The target is a helix-turn-helix transcriptional regulator from Staphylococcus, or possibly just one domain of it.

Target sequence: MHDLCKISCISSSETIKLFKRYVGMTPFQYLLHYRLEKCAKQLKLTHNNVTEVAMDCGFSTTSYFIQMFKDKYKVTPKQFQLSH

The site is a mostly helical surface, with hydrophobic and aromatic residues such as Ile7, Phe19, Pro27, Tyr30 and Tyr34, and the positively charged Arg35 and Lys38 toward one end. Facing it is a helical minibinder of 70 residues.

Starting binder: SSEVVRRLESLMRKLLDAVDNGSLEESKKYAREIISLVKKNAGKLSERQKYAAIAGALSLLNIAEAEANQ

Predicted complex (target, then binder):
Amino acid sequence: MHDLCKISCISSSETIKLFKRYVGMTPFQYLLHYRLEKCAKQLKLTHNNVTEVAMDCGFSTTSYFIQMFKDKYKVTPKQFQLSH
Amino acid sequence: SSEVVRRLESLMRKLLDAVDNGSLEESKKYAREIISLVKKNAGKLSERQKYAAIAGALSLLNIAEAEANQ
């Protein structure tokens, strides 16, 4: 538990660096990827259009959602929905 | 040890969901549970698993706290 106490005493910026080192992305990116995973499940389970999915998943604009989704899945949300 | 890992993964997903939903109280709950589980099971976890779990719990809770203060 000695190492855990040491970790819990570190700054928020050091926590972010530590997380990125062991997980391979920042905590913010990790949360974004979790959110996109939820969107992908919704696309597979429903016939909701892309704008509805973006709004349901908390994205402020559909274009931002599409860009982030493409960055993760390498296809647009619509292409993903049609192929699943 | 695989049961501990599966439980850490489940708690991490619950923490992610709490932060995503803006629930600071649930975020605190799951972050504490993650830290407690690592503390109780340190010998069953790799260094990578321990540090990823603790850093994840602390950093995601920090995000939830920052959003609650807006």

All structures and binding effects here are inferred by computation, not observed in experiments. Each design changes the best binder so far, called the parent, and is compared with it.

## Design 1: R13D

Arg13, on the binder's first helix, forms a salt bridge with the target's Glu37, though it also lies near the like-charged Lys41. Does R13D make the binder bind better?

Prediction: No, it binds worse, so the parent stays.

Asp13 only grazes the target's Tyr34, and the binder's Asp17 stops packing against that ring. Losing the salt bridge is the likely cost.

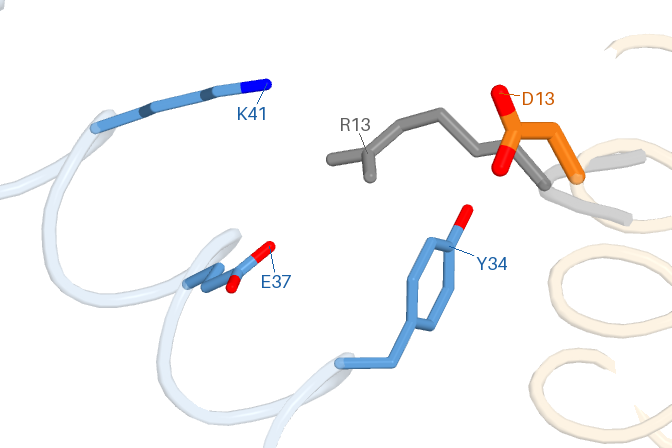
R13D beside the target's Tyr34, Glu37 and Lys41, with the old side chain gray, the new one orange and target residues blue. In every panel, a dashed line is a polar contact in that particular model; the text counts only contacts that most of the models share.

## Design 2: Y51F

Tyr51, on the binder's third helix, rests against the target's Ile7 and Tyr22. Is Y51F beneficial, detrimental or neutral?

Prediction: Neutral, and Tyr51 is kept.

Phe51 still meets the target's Tyr22 and trades Ile7 for Leu18. The ring seems to do the work, with little help from the hydroxyl.

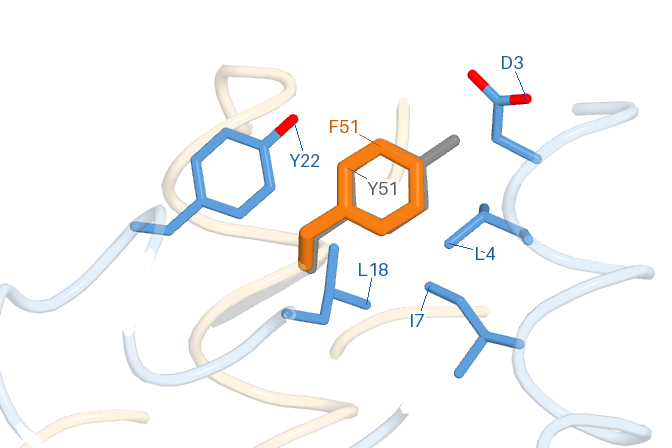
Y51F with the target's Ile7, Leu18 and Tyr22.

## Design 3: R13Q

If R13Q replaces the binder arginine that pairs with the target's Glu37, should we expect improvement?

Prediction: No, expect a decline. Arg13 stays.

Like aspartate, glutamine merely brushes the target's Tyr34. Since an uncharged replacement also suffers, the missing salt bridge explains both results better than repulsion does.

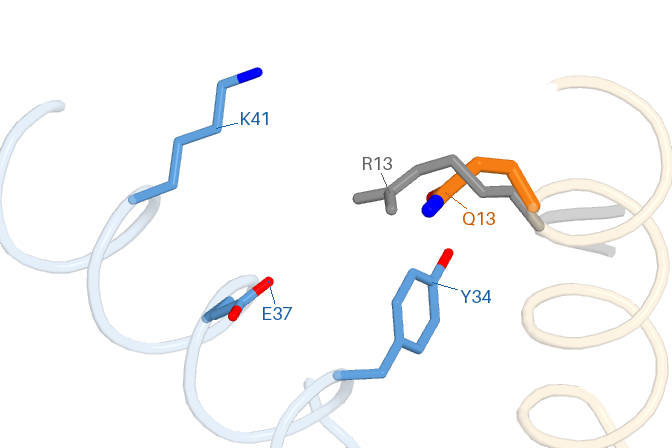
R13Q with the target's Tyr34, Glu37 and Lys41.

## Design 4: A55M

The binder's Ala55, in helix 3, sits against the target's Leu18 and Phe19. Does A55M strengthen binding?

Prediction: No, it weakens it, and the change is dropped.

Methionine keeps both partners and also reaches the target's Ile7 and Thr15. More contact need not mean a better fit: the longer side chain probably crowds a spot that suits alanine.

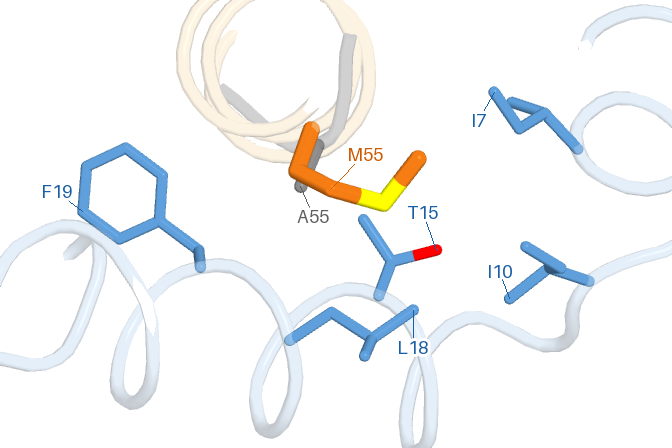
A55M among the target's Ile7, Thr15, Leu18 and Phe19.

## Design 5: L60F

Leu60, in binder helix 3, only skims the target's Pro27 and Leu31. Is L60F helpful, harmful or neutral?

Prediction: Helpful. This becomes the parent.

Phe60 nestles against the target's Phe19, Pro27 and Tyr30. Aromatic rings pair well with proline and with each other, which plausibly outweighs the binder's Leu16 and Val19 losing their packing on the target's Leu31.

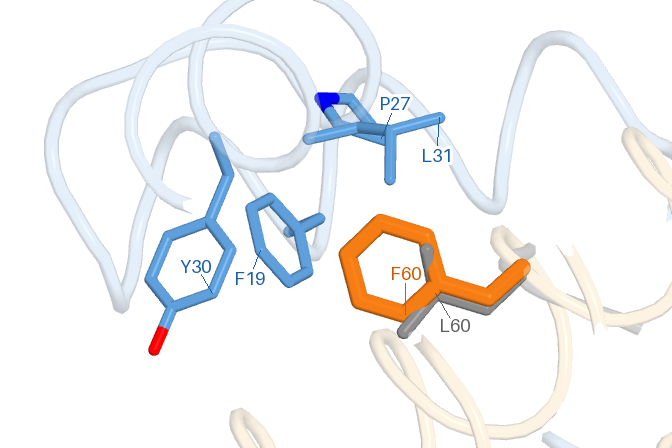
L60F with the target's Phe19, Pro27, Tyr30 and Leu31.

## Design 6: K50I, S59V, F60N

In binder helix 3, Lys50 has no steady partner, Ser59 lies against the target's Pro27, and Phe60 meets Phe19, Pro27 and Tyr30. Should K50I, S59V and F60N together improve things?

Prediction: No, expect a steep decline. The parent stands.

No reliable bound arrangement emerges. Putting polar asparagine in the aromatic patch is a natural suspect, but the three changes cannot be separated.

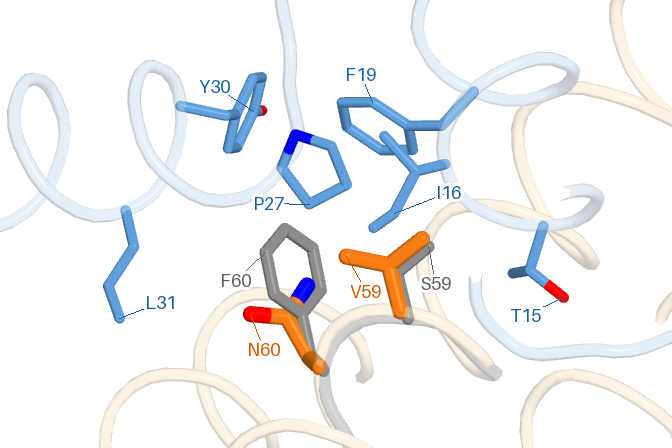
S59V and F60N overlaid on the parent's pose, near the target's Phe19, Pro27 and Tyr30.

## Design 7: A42P

Ala42, in binder helix 2, makes no consistent contact with the target. Does A42P improve binding?

Prediction: No, binding stays about the same, and alanine remains.

Pro42 finds no partner either. Proline often disrupts helices, but this position appears to tolerate it.

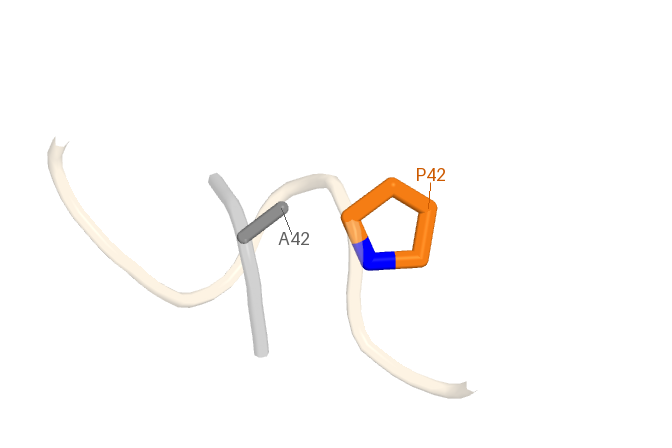
A42P, with no target residue close enough to draw.

## Design 8: E67Q

Glu67, late in binder helix 3, makes glancing contact with the target's Arg35. Is E67Q beneficial, detrimental or neutral?

Prediction: Neutral, leaving the parent unchanged.

Gln67 is just as loosely engaged, which suggests the negative charge was contributing little.

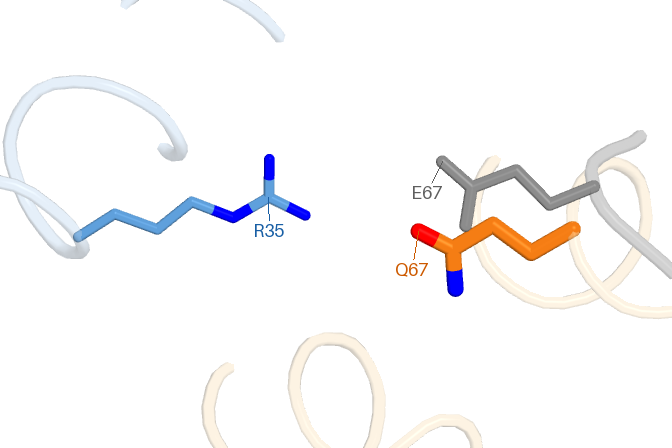
E67Q near the target's Arg35.

## Design 9: L16N, A55Q, L58F

The binder's Leu16, in helix 1, leans on the target's Tyr30 and Tyr34. Ala55 meets the target's Leu18 and Phe19, while Leu58 in this parent meets Ser8. Should we expect a gain from L16N, A55Q and L58F?

Prediction: No, expect a large loss. None is kept.

The binder cannot be placed with confidence. Two hydrophobic contacts turn polar and a third grows bulkier, and any of these could be responsible.

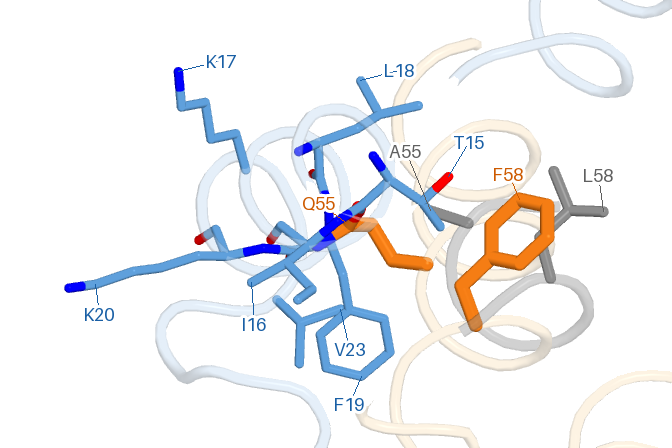
L58F and A55Q overlaid on the parent's pose, near the target's Thr15, Leu18 and Phe19.

## Design 10: D17M, R48F, L58N

The binder's Asp17 packs and hydrogen-bonds with the target's Tyr34 and forms a salt bridge with Lys38. Arg48 lies along the target's Tyr22, bonding to its backbone, and Leu58 touches Ser8. Do D17M, R48F and L58N tighten binding?

Prediction: No, binding is far worse, and the parent stays.

The model settles on no dependable complex. Methionine and phenylalanine cannot reproduce those polar bonds, though the loss belongs to the set as a whole.

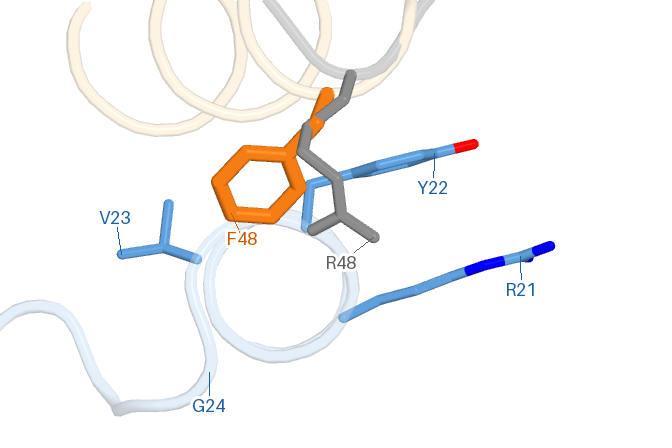
R48F overlaid on the parent's pose, near the target's Arg21, Tyr22 and Val23.

## Design 11: D20V, G56L, E67W

Asp20, in binder helix 1, forms salt bridges with the target's Arg35 and Lys38. Gly56 and Glu67 only brush the target's Phe19 and Arg35, respectively. Are D20V, G56L and E67W together beneficial, detrimental or neutral?

Prediction: Detrimental, so they are discarded.

Leu56 packs against the target's Phe19 and Tyr30, and Trp67 and Phe60 reach its Leu31, but Val20 makes only faint contacts. The extra packing may not repay leaving Arg35 without its polar partner.

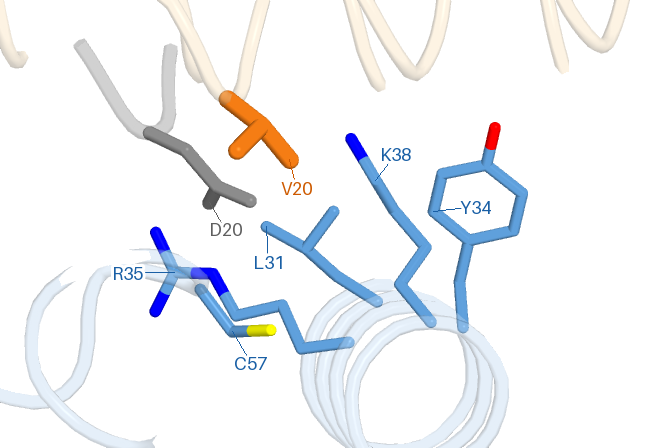
D20V with the target's Leu31, Tyr34, Arg35, Lys38 and Cys57.

## Design 12: L16F

The binder's Leu16 rests on the target's Tyr30 and Tyr34. Should we expect L16F to improve the binder?

Prediction: No, expect a sharp decline. Leucine stays.

No convincing pose is found, so there are no new contacts to inspect. A rigid ring may simply not fit where leucine does.

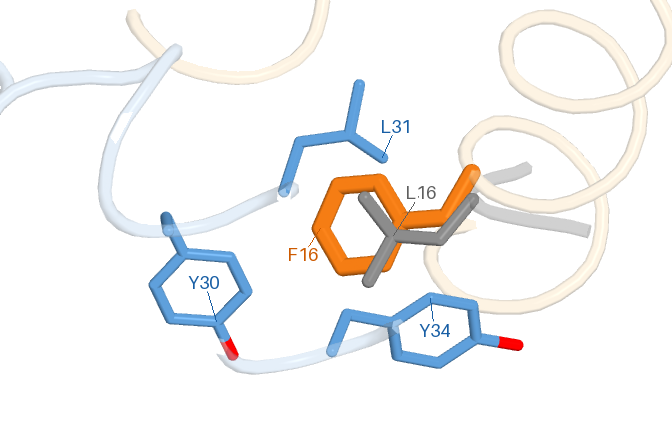
L16F with the target's Tyr30, Leu31 and Tyr34.

## Design 13: D20T, L58I, E67Q

The binder's Asp20 pairs with the target's Arg35 and Lys38, Leu58 touches Ser8, and Glu67 grazes Arg35. Do D20T, L58I and E67Q make it bind better?

Prediction: Yes, binding goes up, and all three pass into the new parent.

Thr20 gives up the salt bridges but hydrogen-bonds to the target's Arg35 and packs against it and Cys57. Ile58 settles on the target's Thr15, while Gln67 remains peripheral. E67Q was neutral alone, so the gain probably comes from position 20, position 58 or both.

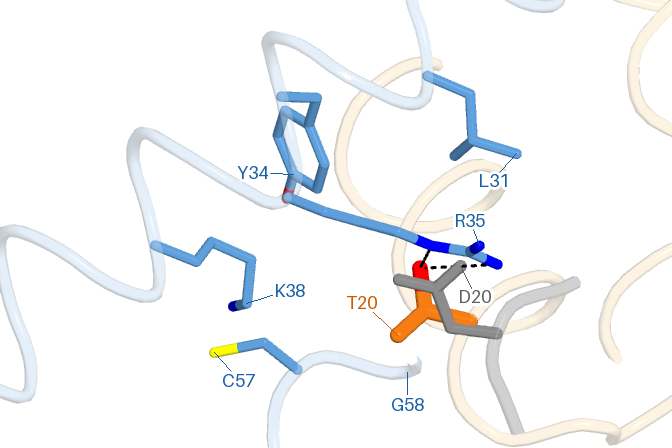
D20T with the target's Arg35, Lys38 and Cys57.

## Design 14: A52Q

Ala52, in binder helix 3, lightly touches the target's Phe19, Tyr22 and Val23. Is A52Q helpful, harmful or neutral?

Prediction: Neutral, and it is not adopted.

Gln52 packs against the target's Val23, and the binder's Gln67 gains a hydrogen bond to the target's Arg35. These contacts do not explain why nothing improves.

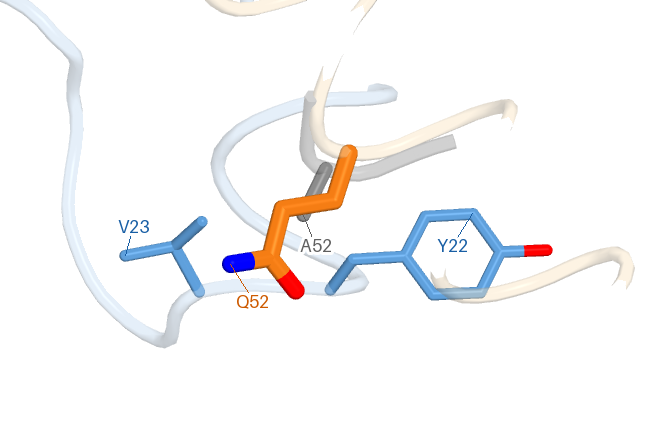
A52Q beside the target's Tyr22 and Val23.

## Design 15: L16K

If L16K replaces the binder leucine lying against the target's Tyr30 and Tyr34, should we expect improvement?

Prediction: No, expect a decline. Leu16 is retained.

Lys16 packs against the target's Tyr30, Leu31 and Tyr34 and hydrogen-bonds to Tyr30, while the binder's Gln67 bonds to the target's Arg35. Partly burying a charge probably costs more than these bonds return. Taken with L16F, this suggests the spot wants a nonpolar side chain of leucine's size and shape.

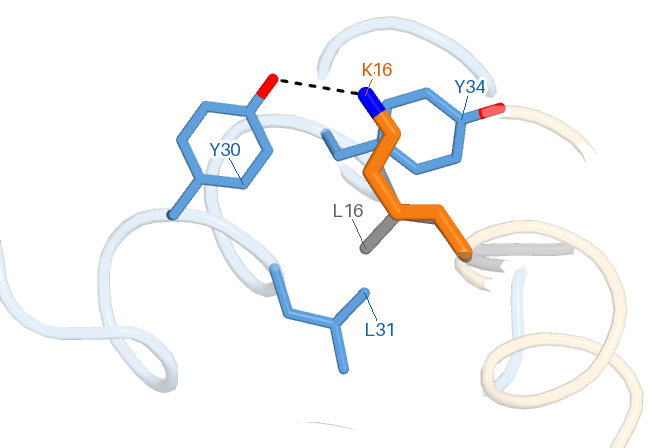
L16K with the target's Tyr30, Leu31 and Tyr34.

## Design 16: D17Q, T20Y, K39V

The binder's Asp17 engages the target's Tyr34 and Lys38, and Thr20 its Arg35 and Cys57. Lys39, in binder helix 2, has no steady partner. Do D17Q, T20Y and K39V strengthen binding?

Prediction: No, it is much weaker, and the parent stands.

Gln17 hydrogen-bonds to the target's Tyr34 and Lys38, and Tyr20 packs against those two and Arg35. Val39 and Ile58 reach the target's Met1 and Ile7, respectively. Losing both the Lys38 salt bridge and threonine's bond to Arg35 may outweigh all this, though neither loss is isolated.

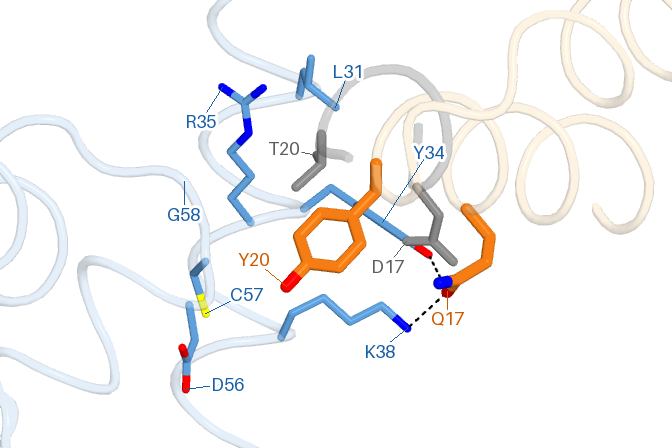
T20Y and D17Q with the target's Tyr34, Arg35 and Lys38.

## Design 17: T20D, K50I, N62Q

The binder's Thr20 meets the target's Arg35 and Cys57. In helix 3, Lys50 now rests on the target's Leu4, and Asn62 hydrogen-bonds to Ser12. Are T20D, K50I and N62Q beneficial, detrimental or neutral?

Prediction: Detrimental, and none carries forward.

Asp20 regains its salt bridges with the target's Arg35 and Lys38 but loses Cys57. Gln62 keeps the bond to Ser12, while Ile50 hardly reaches Leu4. This fits a preference for threonine at 20, but the other changes could also account for it.

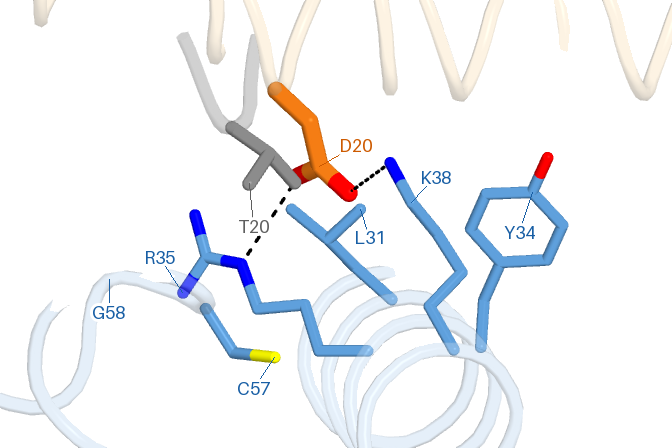
T20D with the target's Arg35, Lys38 and Cys57.

## Design 18: A42E, I54Y, G56V

The binder's Ile54, in helix 3, packs against the target's Ile7. Ala42 and Gly56 just skim the target's Leu4 and Phe19, respectively. Should A42E, I54Y and G56V improve the binder?

Prediction: No, expect a large decline. The parent is kept.

Tyr54 moves to the target's Ser8 and Ile10, Val56 presses on Phe19, and Glu42 has no steady partner. The binder's Ile35 and Lys39 pick up the target's Ile7, Tyr51 reaches Ile10, and Asn62 loses its bond to Ser12. This reshuffling suggests that added bulk shifts the binder out of its preferred seat.

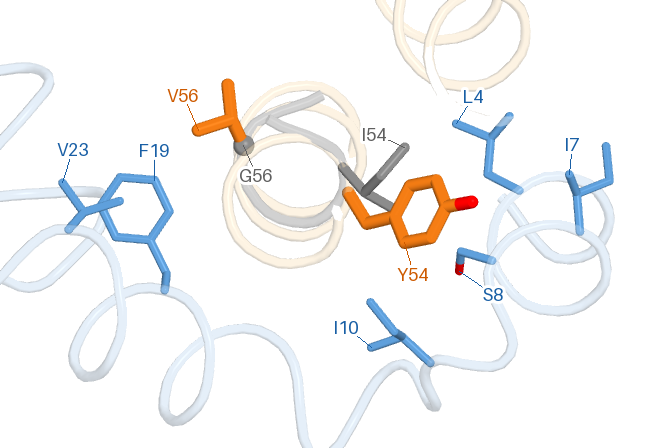
I54Y and G56V with the target's Ile7, Ser8, Ile10 and Phe19.

## The resulting binder

Design 13 is the best overall, carrying D20T, L58I, L60F and E67Q. It is predicted to bind far better than the starting binder, with a confidently modelled interface.

Final sequence: SSEVVRRLESLMRKLLDAVTNGSLEESKKYAREIISLVKKNAGKLSERQKYAAIAGAISFLNIAEAQANQ

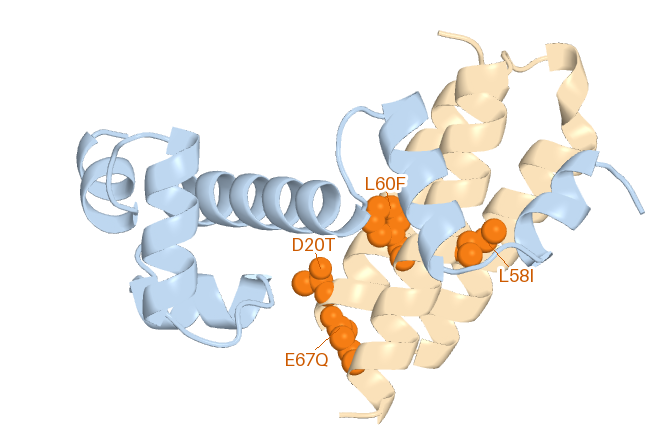
The final complex, with the target pale blue, the binder pale orange and side chains that differ from the start as orange spheres.

## What this target wants

The predictions favor a closely fitted third helix: phenylalanine at binder position 60 against the target's Phe19, Pro27 and Tyr30, a small residue at 55, and an aromatic ring at 51. The best design also sets Ile54, Ile58, Ser59 and Ile63 along this surface, with Arg48 and Asn62 hydrogen-bonding to the target's Tyr22 backbone and Ser12. None of those six was changed alone, so their individual worth is less certain.

On the first helix, the predictions favor leucine at 16 against the target's two tyrosines. More tentatively, they favor aspartate at 17 for the target's Tyr34 and Lys38, and threonine at 20 for its Arg35 and Cys57. Arginine at 13 beats both replacements in the starting binder, although its salt bridge is not among the final design's main contacts.

The predictions argue against extra bulk at 55, a ring or a positive charge at 16, and trading established polar bonds for more packing. Several designs gain contacts yet are predicted to bind worse, so fit appears to matter more here than the amount of contact.